Designing a nanobody against cyanophage Pam3 plug gp18

The target is the cyanophage baseplate Pam3 plug gp18 domain-containing protein, from Caudoviricetes.

Target sequence: MQAINLNPVPNQSIAFNVDGAYWQVHLFQSLAFVCADVTRNGVALVTGVRCFVGQPLIPYSYLSEPNFGNFVFDNEVDWRNFGTSCNLFYLEKKETEQFELLRLNGGASTV

Starting nanobody, numbered sequentially along its chain: QVQLVESGGGLVQPGRSLRLSCAASGYTLRGSYSAWYRQAPGKQRELVASIYLSFLINYADSVKGRFTISRDNGKNTVYLQMNSLKPEDTAVYYCNVGFGEYWGQGTQVTVSS

Here is the predicted structure of the unmutated complex.
Amino acid sequence: MQAINLNPVPNQSIAFNVDGAYWQVHLFQSLAFVCADVTRNGVALVTGVRCFVGQPLIPYSYLSEPNFGNFVFDNEVDWRNFGTSCNLFYLEKKETEQFELLRLNGGASTV
Amino acid sequence: QVQLVESGGGLVQPGRSLRLSCAASGYTLRGSYSAWYRQAPGKQRELVASIYLSFLINYADSVKGRFTISRDNGKNTVYLQMNSLKPEDTAVYYCNVGFGEYWGQGTQVTVSS
């Protein structure tokens, strides 16, 4: 997994290369929520998704066979805490699968 | 070269508390999977507690409400606070990070009068 550098501001657009792709993420405060737009290699995957701790930004129900990972916040989502206690992580596809397995296995690793 | 160093084990009386520490070097714990496992003589190694992404926390049923896992990212250290210790908690406790990729050497906990 890779930590994504965020600024503690209510609106930002960031672009970066991870997992062999060019990603663009737009994070913005909309009323009570931080929302996200996520683009991979010029293809919009989600627009205006509400951000919550532990909820992957890209809902796989919109994608038949994703060959890429996802983004997860590691703490309560508040733009004031970006880069300190609230961080965004990119999980590769294998790590995203392990994330779901942990929820099913009561936290045991698959050694 | 990843190293995990467990500490804080020892001999204690039932009902007392211990705090285990696992200090990592060569591996960043922030956001990563960390767990405590234990193995008593003649038994299989079992999960005690795990933490992933600061919020996905799990406990074995036998330790729920008594044990607490936490992580200090500034110290790159994962902790196990063990309260109300019982003789059945006697085991070697192992730190695990990276979904089973790295293991510590273990620290002995003995709960006995």

Binding was never measured, and every structure and outcome here is a computed prediction.

1. What does Ser32→Asn + Tyr33→Phe + Tyr52→His, spanning the binder's CDR1 and CDR2 loops, do to the starting design? Result: a large predicted loss. In the parent sequence, Tyr33 lies against target Leu102 and Ser109 and hydrogen-bonds to the backbone of Gly107 and Ser109. Binder Tyr52 meets target Met1, Phe99 and Leu102, while Ser32 only grazes Met1. The new design cannot be placed reliably on the target. Removing the hydroxyl at 33 or putting a more polar ring at 52 could be responsible, but the replacements cannot be judged separately. None is kept.

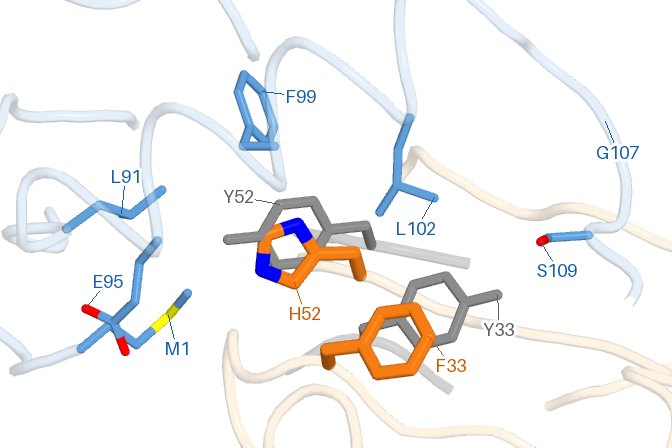
Tyr52→His and Tyr33→Phe near target Met1, Phe99, Leu102, Gly107 and Ser109, with old side chains gray, new ones orange and target residues blue. In every panel, a dashed line is a polar contact in that particular model; the text counts only contacts that most of the models share.

2. How does Gly31→Ile in CDR1 fare? Result: predicted affinity falls, and glycine stays. Gly31 makes only glancing contact with target Met1 and Phe89, and with isoleucine there is no dependable model of the complex. A branched side chain may not fit here, or the loop may need a backbone shape that glycine adopts more easily.

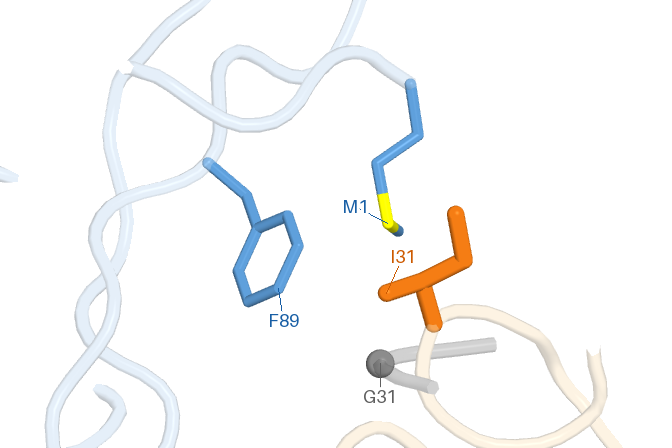
Gly31→Ile beside target Met1 and Phe89.

3. What follows from Leu53→Phe in CDR2? Result: predicted affinity is about the same, and the parent sequence stands. Leucine touches target Met1, Phe89 and Phe99. The ring gives up Met1 but adds target Val72, Asp74 and Leu91, and binder Ser54 gains a hydrogen bond to the Asp74 backbone. Meanwhile binder Arg30 loses its bond to target Asn87, and Tyr33 its packing against target Ser109, so the changes may cancel.

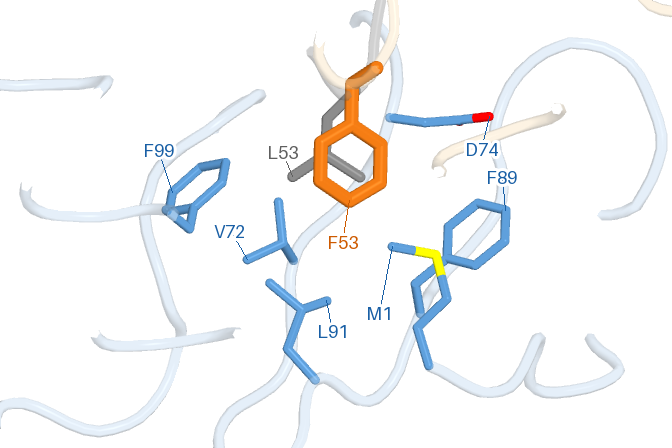
Leu53→Phe among target Met1, Val72, Asp74, Phe89, Leu91 and Phe99.

4. What is the effect of Tyr52→Met in CDR2? Result: a predicted gain, and this design becomes the parent sequence. Tyrosine lies against target Met1, Phe99 and Leu102, whereas methionine rests on Glu95 and Phe99 of the target's helix. Binder Ser54 gains a hydrogen bond to the target Asp74 backbone, although packing is lost between binder Tyr33 and target Ser109 and between binder Phe99 and target Leu102. A slimmer, flexible hydrophobic side chain may let CDR2 settle more comfortably.

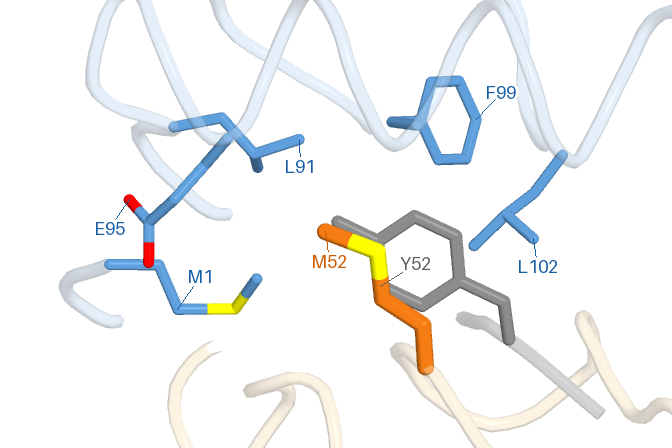
Tyr52→Met with target Met1, Leu91, Glu95, Phe99 and Leu102.

5. With Met52 in place, what does Gly31→Leu do? Result: predicted affinity falls sharply, and the replacement is dropped. Leucine packs against target Phe89, which glycine only brushes, and binder Phe55 picks up target Val72. However, the hydrogen bond from binder Arg30 to target Asn87 disappears. The new hydrophobic contact seems to come at the price of disturbing the neighboring part of CDR1.

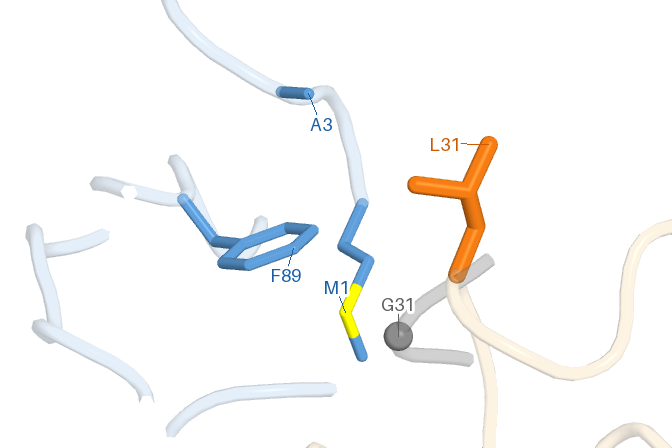
Gly31→Leu near target Met1, Ala3 and Phe89.

6. How does the binder respond to Asn58→Tyr in CDR2? Result: no appreciable change in predicted affinity, so the parent sequence is retained. Asparagine has no consistent partner, while tyrosine lies along Gly107 and Ala108 in the target's C-terminal tail. Binder Ser50 gains a hydrogen bond to the Gly107 backbone, and binder Tyr33 and Met52 reach target Ser109 and Leu102, respectively. The contacts do not explain why these additions bring no benefit.

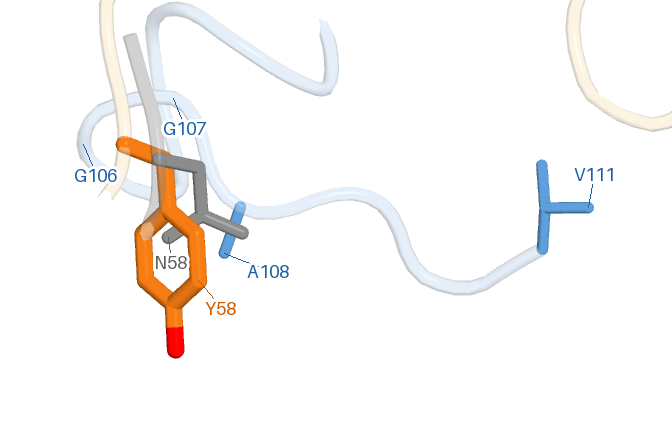
Asn58→Tyr alongside target Gly106, Gly107, Ala108 and Val111.

7. What does Leu53→Phe do now that its neighbor is Met52? Result: predicted affinity again holds level, and leucine remains. The ring keeps leucine's contacts with target Met1, Val72, Phe89 and Phe99 and adds Asp74. The binder shifts on the target, with its Tyr33 gaining a hydrogen bond to the Gly107 backbone and packing against Ser109, and its Leu47 meeting Ala108. This largely hydrophobic patch appears to accept either side chain.

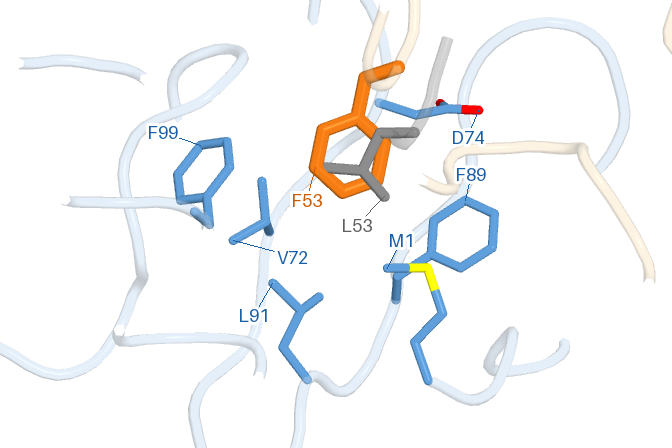
Leu53→Phe surrounded by target Met1, Val72, Asp74, Phe89, Leu91 and Phe99.

8. What happens with Ser54→Leu in CDR2? Result: a predicted loss, so serine is kept. Serine hydrogen-bonds to the backbone of target Asp74. Leucine instead leans on Asp74 and Asn75, while binder Met52 gains contact with target Leu102. Trading a hydrogen bond for a greasy side chain against a polar loop is the likely cost.

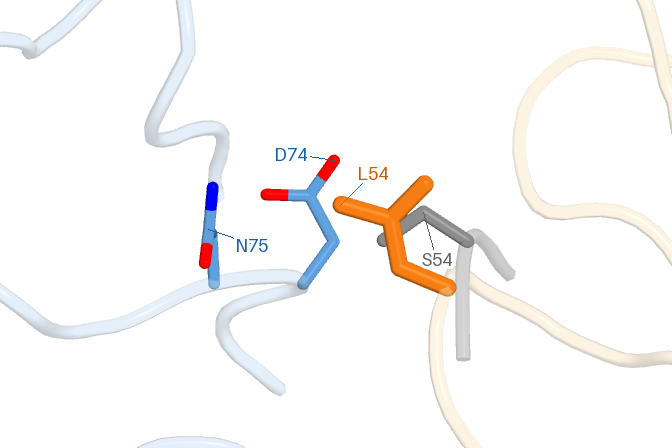
Ser54→Leu next to target Asp74 and Asn75.

9. Does Ser32→Arg in CDR1 alter the prediction? Result: predicted affinity hardly moves, and the replacement is not adopted. Serine sits at the fringe of target Met1 and Glu95. Arginine packs against Met1, but no salt bridge to Glu95 appears, which suggests that the added charge finds little to do.

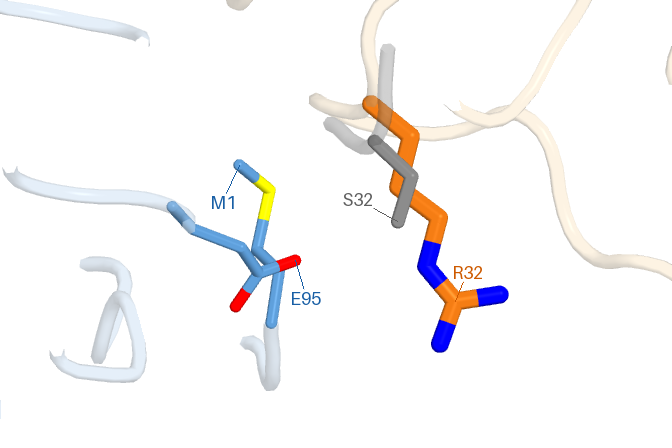
Ser32→Arg with target Met1 and Glu95.

10. What comes of Leu56→Ile in CDR2? Result: predicted affinity falls, and leucine stays. Leucine rests on Phe99 and Leu102 of the target's helix. Isoleucine keeps both and adds target Arg103, and binder Phe99 regains target Leu102, so the contacts alone do not account for the loss. Branching closer to the backbone may suit this position less well.

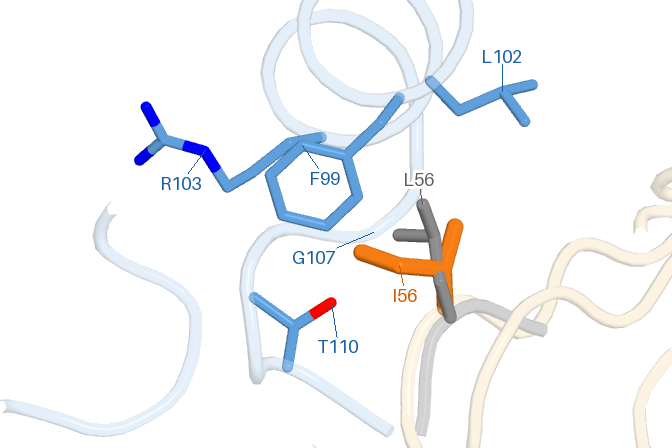
Leu56→Ile near target Phe99, Leu102, Arg103 and Gly107.

11. How does Arg30→Phe + Leu53→Phe + Asn58→Tyr, across CDR1 and CDR2, compare with the parent sequence? Result: predicted affinity rises, and all three replacements are carried forward. Arg30 hydrogen-bonds to target Asn87 and touches Phe89, whereas Phe30 packs against both and reaches Ala3. Phe53 adds target Asp74 and Leu91 to leucine's contacts, and Tyr58 covers target Gly107 and Ala108, where asparagine has no steady hold. Elsewhere, binder Tyr37 meets target Val111, and binder Ser50 and Leu56 engage Gly107, the serine through a hydrogen bond to its backbone. Phe53 and Tyr58 are each neutral alone, but Phe30 is not tested alone, so the gain could come from it or from the combination.

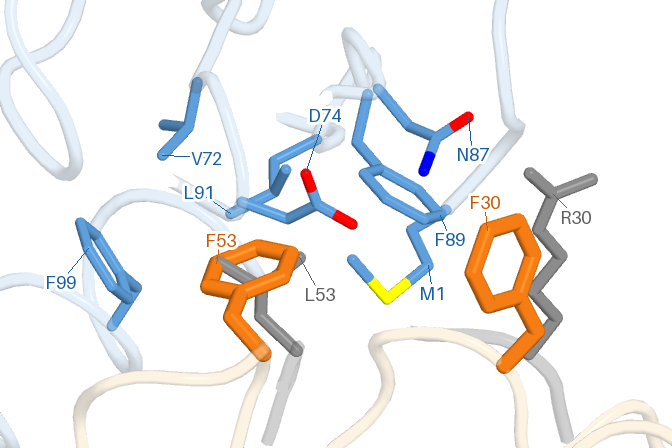
Leu53→Phe and Arg30→Phe with target Met1, Val72, Asn87, Phe89, Leu91 and Phe99.

12. Next to Phe30, what does Gly31→Tyr do? Result: the predicted loss is large, and glycine is retained. Tyrosine turns a marginal contact with target Phe89 into real packing, but binder Phe30 loses target Asn87. As with leucine, a side chain at 31 appears to pull position 30 away from that partner.

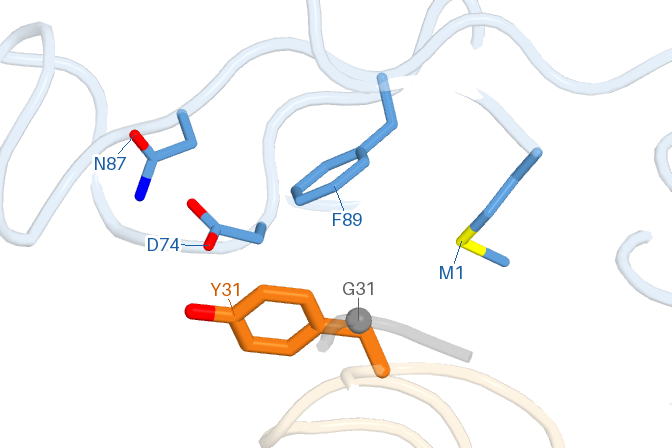
Gly31→Tyr beside target Met1, Asp74, Asn87 and Phe89.

13. What is the outcome of Phe99→Trp in the binder's CDR3? Result: essentially no predicted change, leaving the parent sequence as it is. The binder's phenylalanine lies on target Gln98 and Leu102, and tryptophan also reaches the target's own Phe99. Against that, binder Leu47 loses target Ser109 and binder Phe53 loses target Leu91. The helix seems to accommodate the larger ring without rewarding it.

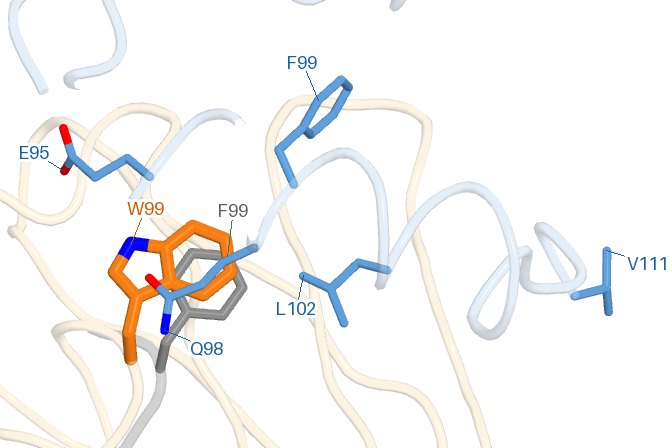
Binder Phe99→Trp facing target Glu95, Gln98, Phe99 and Leu102.

14. What does Asn96→Val in CDR3 bring? Result: a predicted gain, and Val96 joins the parent sequence. Either side chain only skims target Val111, so direct contact explains little. Around it, binder Tyr33 now packs against Val111 and binder Tyr37 hydrogen-bonds to that residue's backbone. Binder Phe99 also meets target Phe99, while binder Leu47 loses target Ser109. Valine may act indirectly, offering a less polar surface beside which the end of the target's tail can settle.

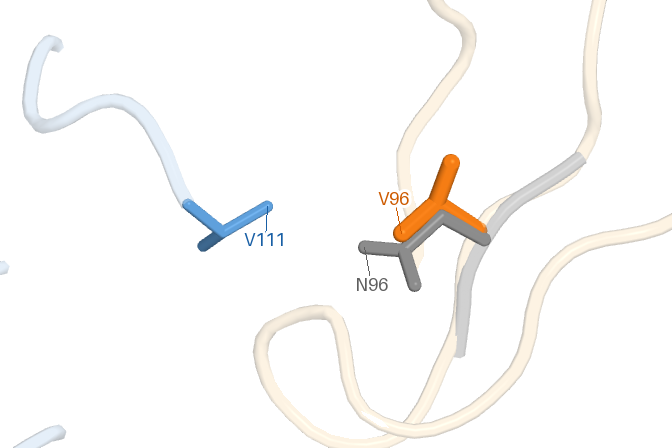
Asn96→Val and target Val111.

15. How does Gly31→Ile + Tyr33→Asn + Phe99→Arg, in the binder's CDR1 and CDR3, turn out? Result: predicted affinity falls steeply, and nothing is kept. In the parent sequence, Tyr33 contacts target Leu102 and Val111, binder Phe99 contacts target Gln98 and Phe99, and Gly31 lies just within reach of target Met1 and Phe89. The new design yields no trustworthy binding arrangement. Swapping aromatic rings for polar side chains plausibly removes useful packing, but Gly31→Ile is already unfavorable alone in design 2, so the blame cannot be divided.

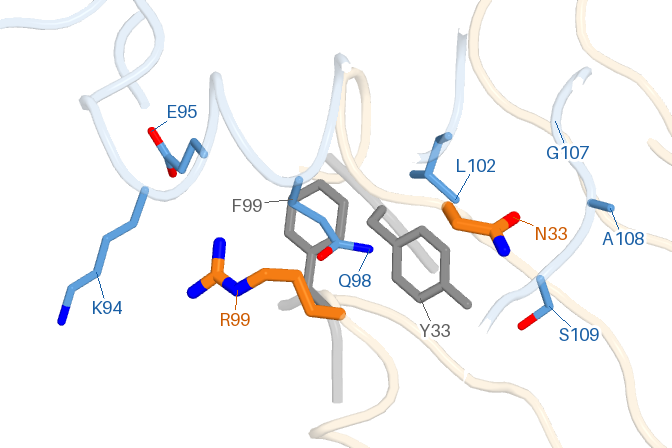
Binder Phe99→Arg and Tyr33→Asn near target Glu95, Gln98, Leu102, Gly107 and Ser109.

16. What difference does Phe55→Tyr in CDR2 make? Result: predicted affinity is much the same, and phenylalanine remains. Both rings touch target Val53, Gly54, Asp74 and Phe99. Tyrosine adds target Asn75 and a hydrogen bond to the Phe73 backbone, while binder Phe53 loses target Leu91. The new bond may only repay the cost of taking a hydroxyl out of water.

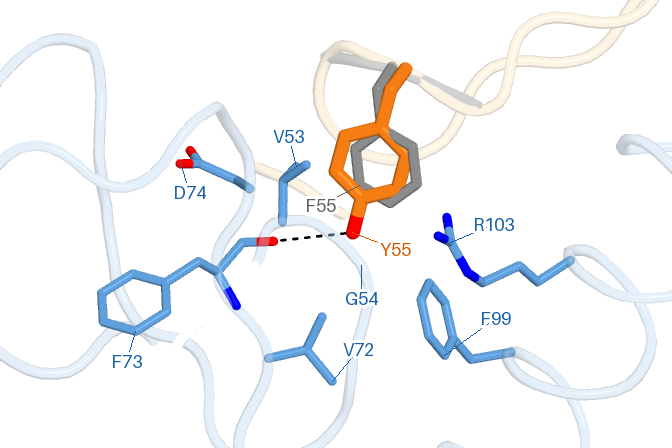
Phe55→Tyr among target Val53, Gly54, Phe73, Asp74 and Phe99.

17. What happens with Gly31→Ala, which adds a methyl group to CDR1? Result: a predicted loss, and the parent sequence stands. Alanine presses on target Phe89 more than glycine does, but binder Phe30 loses target Asn87, binder Met52 loses target Met1, and the Phe99 residues of the two chains part. Since isoleucine, leucine, tyrosine and even alanine all do worse, the loop probably depends on glycine's small size or backbone freedom.

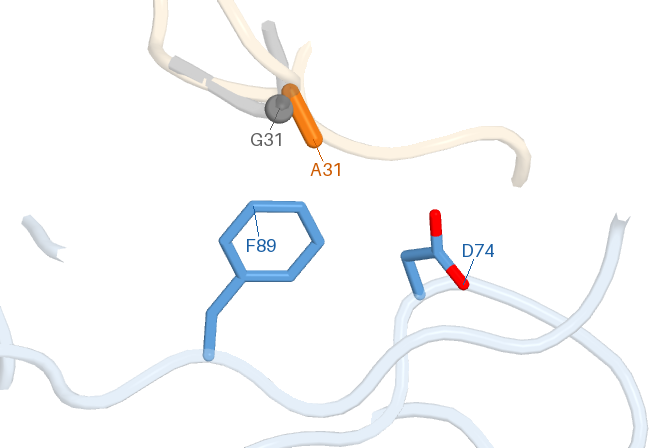
Gly31→Ala with target Asp74 and Phe89.

18. How does Tyr58→Arg in CDR2 perform? Result: predicted affinity falls, so tyrosine stays. Its ring lies on target Gly107 and Ala108, whereas arginine runs along Gly106 and Gly107 and hydrogen-bonds to the Gly106 backbone. The bonds from binder Tyr37 and Ser50 to the backbone of target Val111 and Gly107 are lost, as is the contact between the two Phe99 residues. Arginine may draw the tail out of a better arrangement.

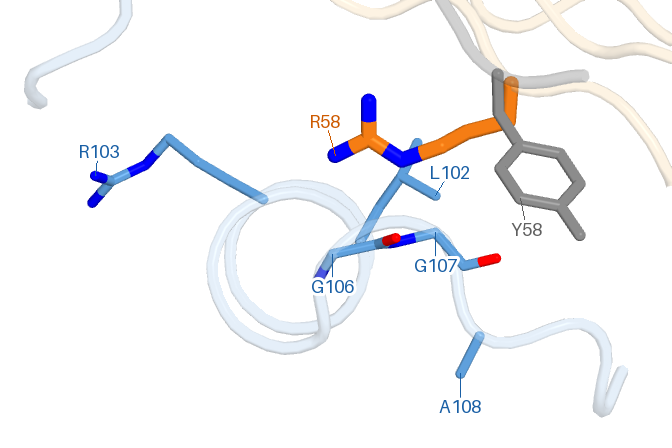
Tyr58→Arg beside target Gly106, Gly107 and Ala108.

19. What is the effect of Ser54→Asn in CDR2? Result: neither a predicted gain nor a loss, and serine is retained. The main-chain hydrogen bond with target Asp74 survives, but the bond from the serine side chain goes. Binder Leu47 and Trp103 pick up target Thr110 and Val111, respectively, which may compensate. A small polar residue seems to suit this spot better than leucine does.

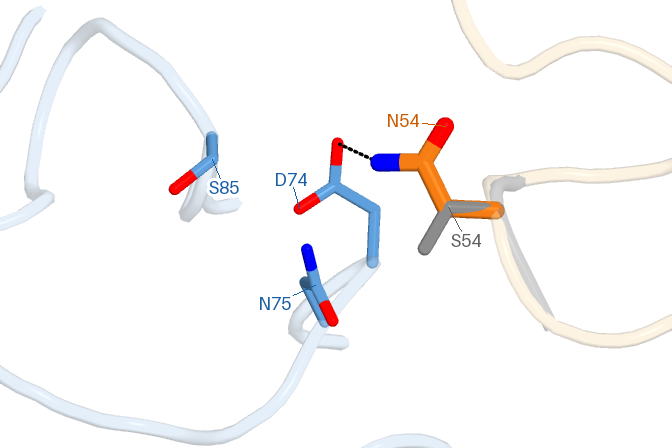
Ser54→Asn near target Asp74, Asn75 and Ser85.

The best design overall is design 14, which carries Arg30→Phe + Tyr52→Met + Leu53→Phe + Asn58→Tyr + Asn96→Val. It shows a large predicted gain over the start, and its interface is modelled with confidence.

Final sequence: QVQLVESGGGLVQPGRSLRLSCAASGYTLFGSYSAWYRQAPGKQRELVASIMFSFLIYYADSVKGRFTISRDNGKNTVYLQMNSLKPEDTAVYYCVVGFGEYWGQGTQVTVSS

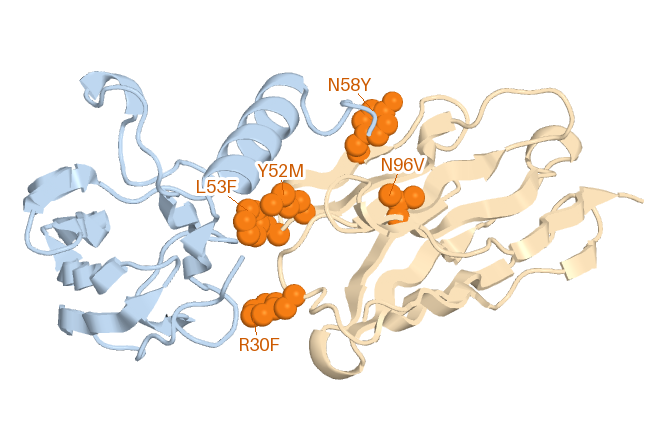
The whole final complex, with the target pale blue, the binder pale orange and the side chains that differ from the start as orange spheres.

The predictions favor a binder whose CDR2 lays hydrophobic side chains around target Phe99. Flexible methionine is preferred to tyrosine at binder position 52, and leucine to isoleucine at 56. Position 53 accepts leucine or phenylalanine against the target strands bearing Val72 and Phe89, and 55 accepts phenylalanine or tyrosine. Between them, 54 does best with a small polar residue bonded to the target Asp74 backbone. Aromatic rings flank this core, with binder Phe30 on target Asn87 and Phe89, and phenylalanine or tryptophan at binder 99 on the helix.

The target's tail is held in the model by packing from binder Tyr33 and Tyr58 and by hydrogen bonds from binder Tyr37 and Ser50 to its backbone, with valine favored over asparagine nearby at 96. Support for Phe30, Phe53 and Tyr58 applies to them as a set.

The predictions argue against replacing binder Gly31, against leucine at 54 or arginine at 58, and against the combined replacements that alter Tyr33 along with another interface aromatic. Added contacts alone are a poor guide, because several designs gain a local contact while losing others nearby, and their predicted affinity stays level or falls.